Biochemist: The target is a TerB family tellurite resistance protein from Hymenobacter, possibly just one domain of it, and the binder is a 94-residue minibinder. Here are the two starting sequences.
Target: MWLLNRLFSRSPVVDCLQLLHTLLAEAITLGLPPTDVQNAKEMLDDDELILCFDIIANQFDSYDIEITQAFYDLLATTGQCLNVAPSTYCFNQELIRSSTHIPKPVRQQLASLLASLQS
Starting binder: SEAALIKRTKALLLLFQLRFGTAQRMLAKQFARTDDPEIIKALEAVGKRLEEIGKKYKELEEAAKRGEGYKEIIKGLEELIDALVPIAAFLFNA

Predicted structure:
Amino acid sequence: MWLLNRLFSRSPVVDCLQLLHTLLAEAITLGLPPTDVQNAKEMLDDDELILCFDIIANQFDSYDIEITQAFYDLLATTGQCLNVAPSTYCFNQELIRSSTHIPKPVRQQLASLLASLQS
Amino acid sequence: SEAALIKRTKALLLLFQLRFGTAQRMLAKQFARTDDPEIIKALEAVGKRLEEIGKKYKELEEAAKRGEGYKEIIKGLEELIDALVPIAAFLFNA
Repeated sequence: MWLLNRLFSRSPVVDCLQLLHTLLAEAITLGLPPTDVQNAKEMLDDDELILCFDIIANQFDSYDIEITQAFYDLLATTGQCLNVAPSTYCFNQELIRSSTHIPKPVRQQLASLLASLQS
Repeated sequence: SEAALIKRTKALLLLFQLRFGTAQRMLAKQFARTDDPEIIKALEAVGKRLEEIGKKYKELEEAAKRGEGYKEIIKGLEELIDALVPIAAFLFNA
């Protein structure tokens, strides 16, 4: 932890494939729909890295899926590694919610509770 | 090979559809955010440009269905996808 961890941290070669796998894993956690996940995985298997990236970026916008600043930073870093124009992912900045943001499931639950109290 | 050209064509058809759809959503959002007549005029011009790009895409999509001239279709799709880049940049900053 110790010396091995230091060597690993000092010399890891970051490549676009590793970044893209990490991005897809985080996208799944944030709720990318199963159909889009399957399509993105198929593009990775076919070595279509830009198309896999575009499925993630465009479908997050299409479904208006909330993201964090950390996810956007990963998305942008991945796009830069793939050498795509910033305009192909920058629109996802509007999906970032602040740290004070109440997550959608909690907001829906609160709205339902408030509605029942007003009856 | 022909198989490689077909696979590349299908990938570019999907890539266009994804990016074109995003451009259309961005355009709709920008129209909803403004009452400025000069911005509306610019957004209408972008809308007309997207319509033109969409018509050219449909011609290439139909040619791909007929299996005609995959190399020319690939070049055309690459040009249309590239044309979407500055449009998306404009719409994000509008």
How does this design sit on the target?

Structural biologist: Mostly through its first helix, with a smaller contribution from its third. On helix 1, Leu14, Leu15 and Leu18 lie against the target's Leu51, Asp54, Ile55 and Asn58. Further along, Arg19 pairs with the target's Asp54, Arg25 and Lys29 with Asp61, and Arg33 with Glu94. Thr22 hydrogen-bonds to Asn58. On helix 3, Phe92 rests on the target's Cys90 and Phe91, while the backbone of Val85 hydrogen-bonds to Ser87. All of this is computed: neither the structures nor the verdicts on binding have any laboratory measurement behind them. In each round, a substitution is compared with the parent sequence, meaning the best design so far.

Biochemist: The first round puts a charge in the middle of helix 1: L18K. What happens?

Structural biologist: L18K is expected to hurt badly, so the parent sequence stands. Leu18 lies against the target's Asp54, Ile55 and Asn58; Lys18 keeps Asn58, reaches Gln59, and loses the other two. Arg25 also loses its hydrogen bond to the backbone of Asn58. A likely reason is that a charged chain is a poor replacement for a greasy one beside Ile55.

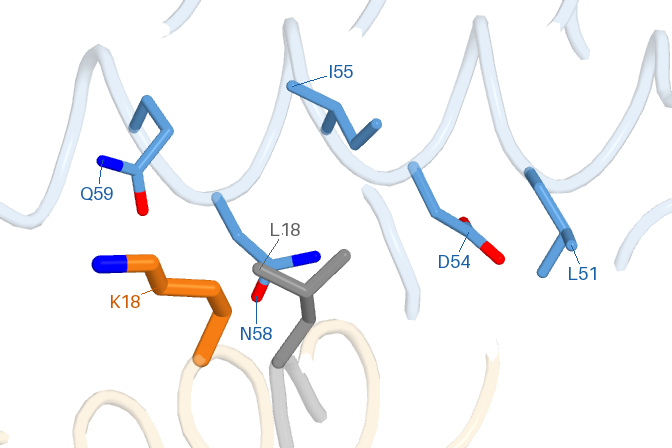
Close-up of L18K, with the old side chain in gray, the new one in orange and the target's Leu51, Asp54, Ile55, Asn58 and Gln59 in blue. The close-ups each come from a single predicted structure, whose polar contacts are dashed; the discussion ignores those that don't recur across predictions.

Biochemist: Next is L15Y, a larger, aromatic side chain on the same helix.

Structural biologist: This one, too, is expected to hurt badly, and it is dropped. Tyr15 touches the same target residues as Leu15 did, Leu51 and Asp54, so its own contacts don't explain the result. The losses are elsewhere: Met26 leaves the target's Phe91, and Val85 loses its backbone hydrogen bond to Ser87. Perhaps the bulkier ring disturbs the fit around it.

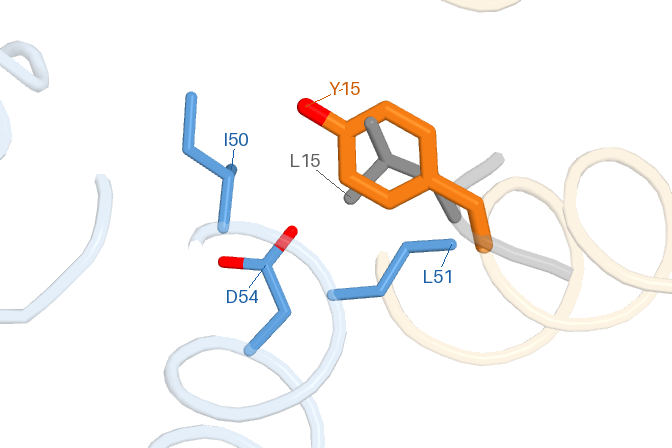
Close-up of L15Y with the target's Ile50, Leu51 and Asp54.

Biochemist: A11N swaps a tiny side chain near the start of helix 1 for a polar one.

Structural biologist: A11N is expected to help, and it becomes part of the parent sequence. Ala11 makes only slight contact with the target's Glu48 and Leu51. Asn11 hydrogen-bonds to Glu48 and lies more fully against Leu51. The gain probably comes from a side chain long enough, and polar enough, to use a spot that alanine leaves almost empty.

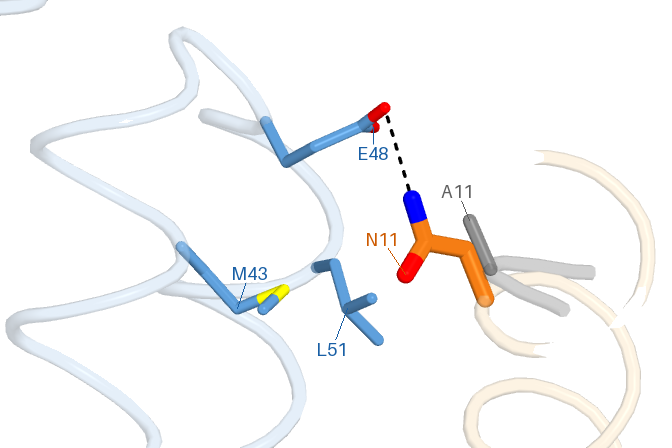
Close-up of A11N with the target's Met43, Glu48 and Leu51.

Biochemist: Now to helix 3, with A89S.

Structural biologist: Little change is expected, so the parent sequence keeps Ala89. Both alanine and serine only graze the target's Ser87. Phe92 loses its contact with Phe91 in this model, yet the prediction hardly moves. Position 89 seems too marginal for one added hydroxyl to matter.

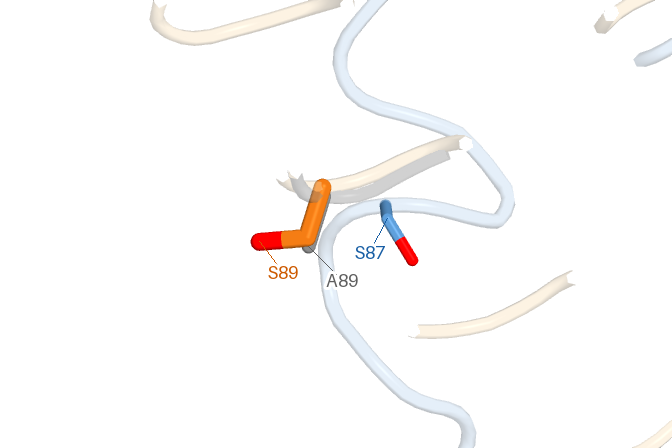
Close-up of A89S with the target's Ser87.

Biochemist: Back at position 15, L15I keeps the side chain greasy but changes its shape.

Structural biologist: L15I is expected to be roughly neutral, and it isn't carried forward. Ile15 still covers the target's Leu51 and Asp54 and adds Ile55. The binder shifts slightly as a whole: Asn11 trades Leu51 for Met43, Leu14 picks up Asn39, and Leu18 lets go of Asp54. Gains and losses may simply cancel, since the new side chain is as greasy as the old.

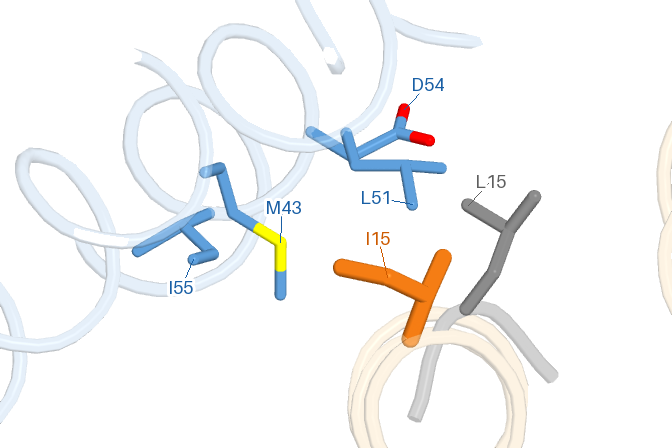
Close-up of L15I with the target's Met43, Leu51, Asp54 and Ile55.

Biochemist: What about R25I, which removes a positive charge from helix 1?

Structural biologist: It is expected to hurt badly, and Arg25 stays. That arginine forms a salt bridge with the target's Asp61, hydrogen-bonds to the backbone of Asn58 and lies against Ser62. Ile25 only skims Asp61 and Ser62. Isoleucine can neither pair with an acid nor hydrogen-bond through its side chain, which probably accounts for the drop.

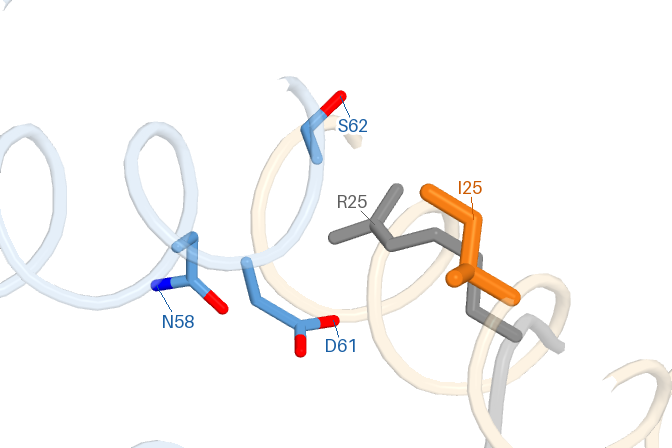
Close-up of R25I with the target's Asn58, Asp61 and Ser62.

Biochemist: R33W also gives up an arginine, this time for a large aromatic ring.

Structural biologist: Here the prediction is about level, so the parent sequence is unchanged. Arg33 has a salt bridge with the target's Glu94. Trp33 gives that up, lies against Pro105 and Val106, and makes a backbone hydrogen bond to Gln109. The backbones of Phe92 and Ala94 also gain hydrogen bonds, to Lys104 and Gln108. The new contacts seem to make up for the lost ion pair, but no more than that.

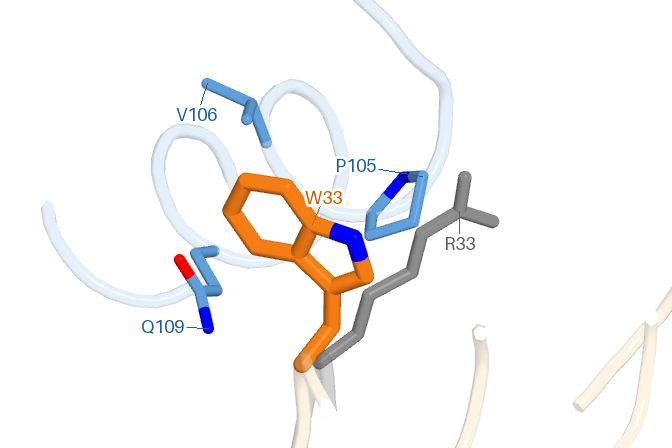
Close-up of R33W, the old binder laid onto the new pose, with the target's Pro105, Val106 and Gln109.

Biochemist: Position 25 again, now R25L.

Structural biologist: R25L is expected to hurt badly, just as isoleucine is, and it is rejected. Leu25 has only a faint touch on the target's Asp61; the salt bridge, the hydrogen bond to Asn58's backbone and the contact with Ser62 are gone. Two different greasy shapes fail alike, which suggests that the missing charge and polarity matter more than the exact outline.

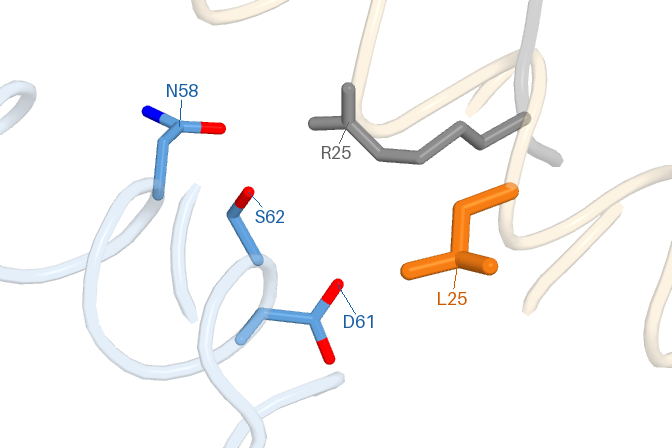
Close-up of R25L with the target's Asn58, Asp61 and Ser62.

Biochemist: K29E reverses a charge one turn further along.

Structural biologist: A large loss is expected, and Lys29 is kept. Lys29 pairs with the target's Asp61. Glu29 instead sets a negative charge close to that aspartate, and although it finds a new salt bridge with Arg107, the prediction still falls steeply. Repulsion between like charges is the likely culprit.

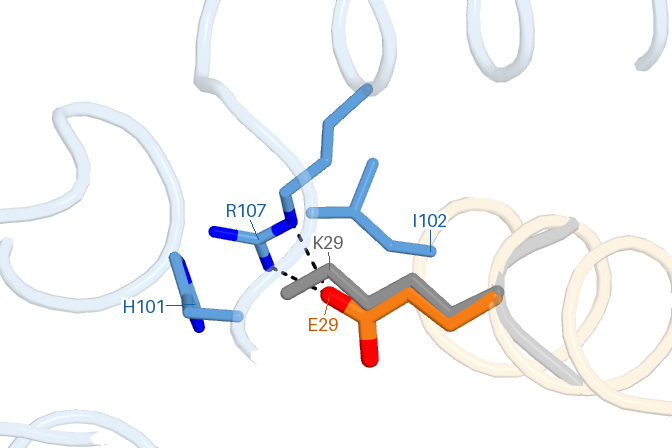
Close-up of K29E, the old binder laid onto the new pose, with the target's His101, Ile102 and Arg107.

Biochemist: L15Y returns, now with Asn11 in the parent sequence. Does the new background alter the verdict?

Structural biologist: No, it is still expected to hurt badly, and Leu15 remains. Tyr15 again covers the target's Leu51 and Asp54. Asn11 gains Met43 and Arg25 gains packing on Asp61, but Val85 once more loses its backbone hydrogen bond to Ser87. The contacts at position 15 itself don't account for the penalty; the ring's size remains the plausible suspect.

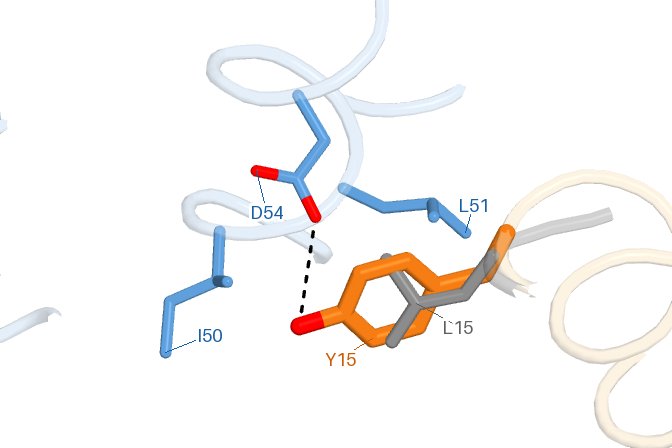
Close-up of L15Y with the target's Ile50, Leu51 and Asp54.

Biochemist: The same kind of swap one residue earlier, then: L14Y.

Structural biologist: L14Y is expected to help, and it joins Asn11 in the parent sequence. Leu14 touches only the target's Leu51. Tyr14 keeps that contact, extends to Ile55 and adds a hydrogen bond to Asn39. Tyrosine probably suits this place because it offers both a broad greasy ring and a polar hydroxyl.

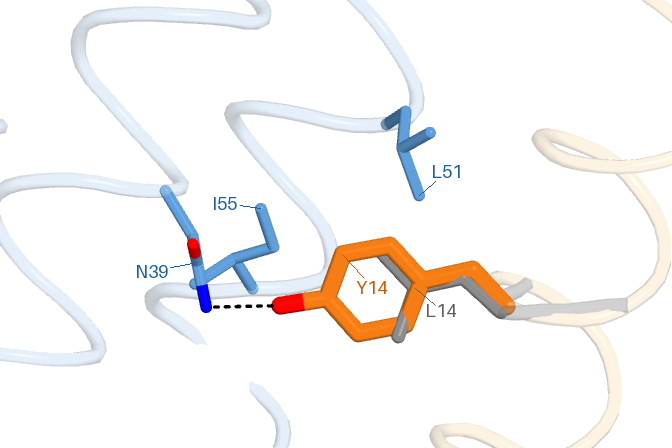
Close-up of L14Y with the target's Asn39, Leu51 and Ile55.

Biochemist: T22F brings another aromatic ring to helix 1.

Structural biologist: It is expected to hurt badly, so Thr22 stays. Thr22 hydrogen-bonds to the target's Asn58 and lies on Phe91. Phe22 touches more, namely Asn58, Asp61, Thr88 and Phe91, but cannot make that hydrogen bond. Around it, Leu18 loses Gln59, Arg19 loses Thr88, and Val85 loses its backbone bond to Ser87. The ring is probably too big here, and its added contacts don't pay for the disruption.

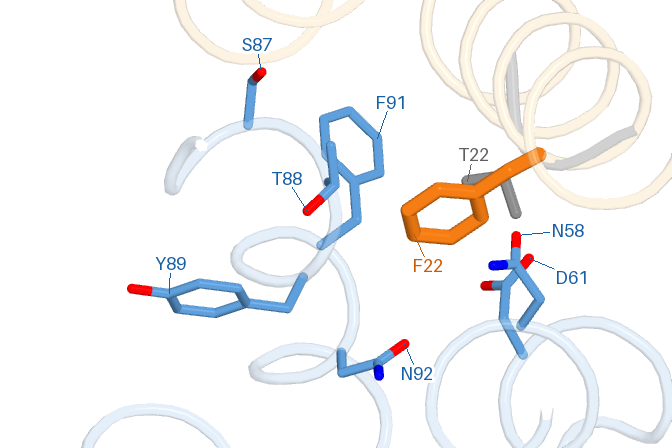
Close-up of T22F, the old binder laid onto the new pose, with the target's Asn58, Asp61, Ser87, Thr88, Tyr89, Phe91 and Asn92.

Biochemist: R25Y offers position 25 a side chain with some polarity.

Structural biologist: R25Y is expected to hurt badly as well, and the parent sequence holds. Tyr25 lies against the target's Asp61 but has neither the salt bridge nor the hydrogen bond to Asn58's backbone. Lys29 gains a salt bridge with Glu94, which isn't enough. The common factor with isoleucine and leucine is the absent positive charge.

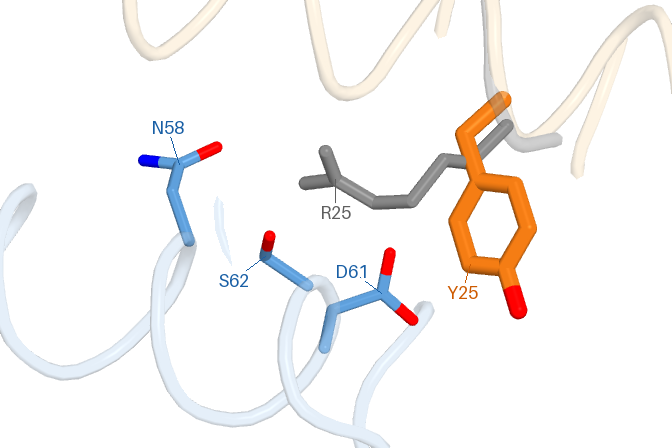
Close-up of R25Y with the target's Asn58, Asp61 and Ser62.

Biochemist: On helix 3, F92L replaces a ring with a smaller greasy chain.

Structural biologist: F92L is expected to make next to no difference, and Phe92 is retained. Leu92 still covers the target's Cys90 and Phe91, and it reaches Ser87 too. Greasy contact appears to be enough here, with or without an aromatic ring.

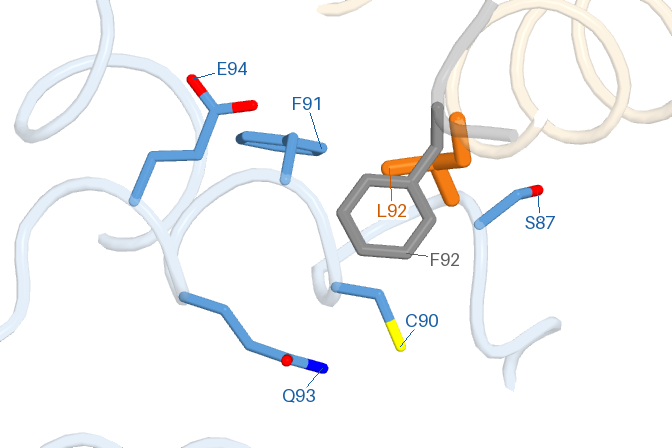
Close-up of F92L with the target's Ser87, Cys90, Phe91, Gln93 and Glu94.

Biochemist: And V85S, also on helix 3?

Structural biologist: Again, hardly any effect is expected, and Val85 stays. Val85 meets the target's Ser87 through its backbone, and Ser85 still has a hydrogen bond to Ser87. Arg19 loses its packing on Thr88. Keeping the link to Ser87 may be why the swap costs so little.

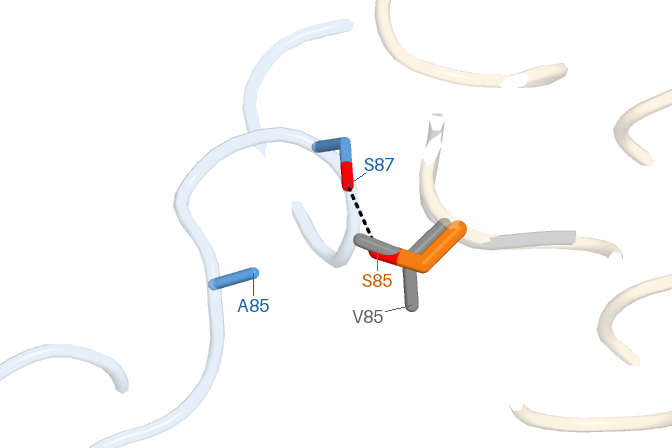
Close-up of V85S with the target's Ala85 and Ser87.

Biochemist: Finally, Y14R puts a long, charged side chain where Tyr14 now sits.

Structural biologist: Y14R is expected to hurt, though less severely than the worst substitutions, and Tyr14 stays. Arg14 gives up the hydrogen bond to the target's Asn39 and the packing on Leu51 and Ile55, leaving only loose contact with Asp36, Asn39, Leu51 and Gln59. An acid nearby evidently doesn't make up for the lost ring, since no salt bridge forms.

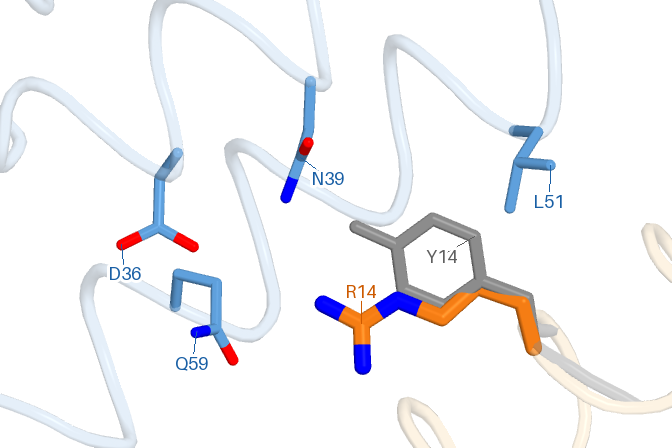
Close-up of Y14R, the old binder laid onto the new pose, with the target's Asp36, Asn39, Leu51 and Gln59.

Biochemist: So where does the parent sequence end up?

Structural biologist: It carries two substitutions, A11N and L14Y, each of which is expected to help in its own round. Together they are predicted to bind far better than the starting design, and the modelled interface is a confident one.
Final binder: SEAALIKRTKNLLYLFQLRFGTAQRMLAKQFARTDDPEIIKALEAVGKRLEEIGKKYKELEEAAKRGEGYKEIIKGLEELIDALVPIAAFLFNA

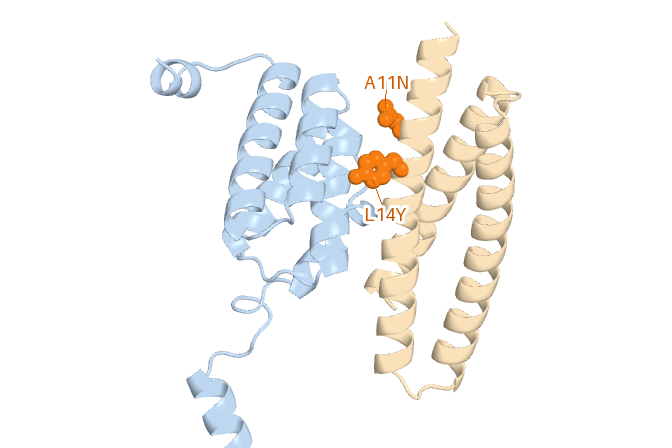
The whole final complex, with the target in pale blue, the binder in pale orange and the side chains that differ from the start as orange spheres.

Biochemist: What, then, does this target want from a binder?

Structural biologist: The predictions favor a first helix that is greasy at one end and positive at the other. Around the target's Leu51 and Ile55, position 15 accepts leucine or isoleucine but not tyrosine, and position 18 favors leucine over lysine, the only alternative tried. Position 14 does best with tyrosine, which combines packing with a hydrogen bond to Asn39; leucine and arginine both rank lower. Position 11 rewards asparagine, within reach of Glu48.

Near the target's Asp61, position 25 needs arginine, as isoleucine, leucine and tyrosine all fail. Position 29 should keep its lysine and avoid a negative charge. Between these regions, threonine suits position 22 and phenylalanine does not. Position 33 is more forgiving, since arginine and tryptophan come out level. So is helix 3, where the swaps at 85, 89 and 92 barely register. Lys7, Arg19 and Met26 also touch the target, but no substitution tests them, so their importance remains open.

The main things to avoid are losing the positive charge at 25, placing a negative one beside Asp61, and assuming that a bigger ring is better: tyrosine is expected to help at 14 and hurt at 15, right next door.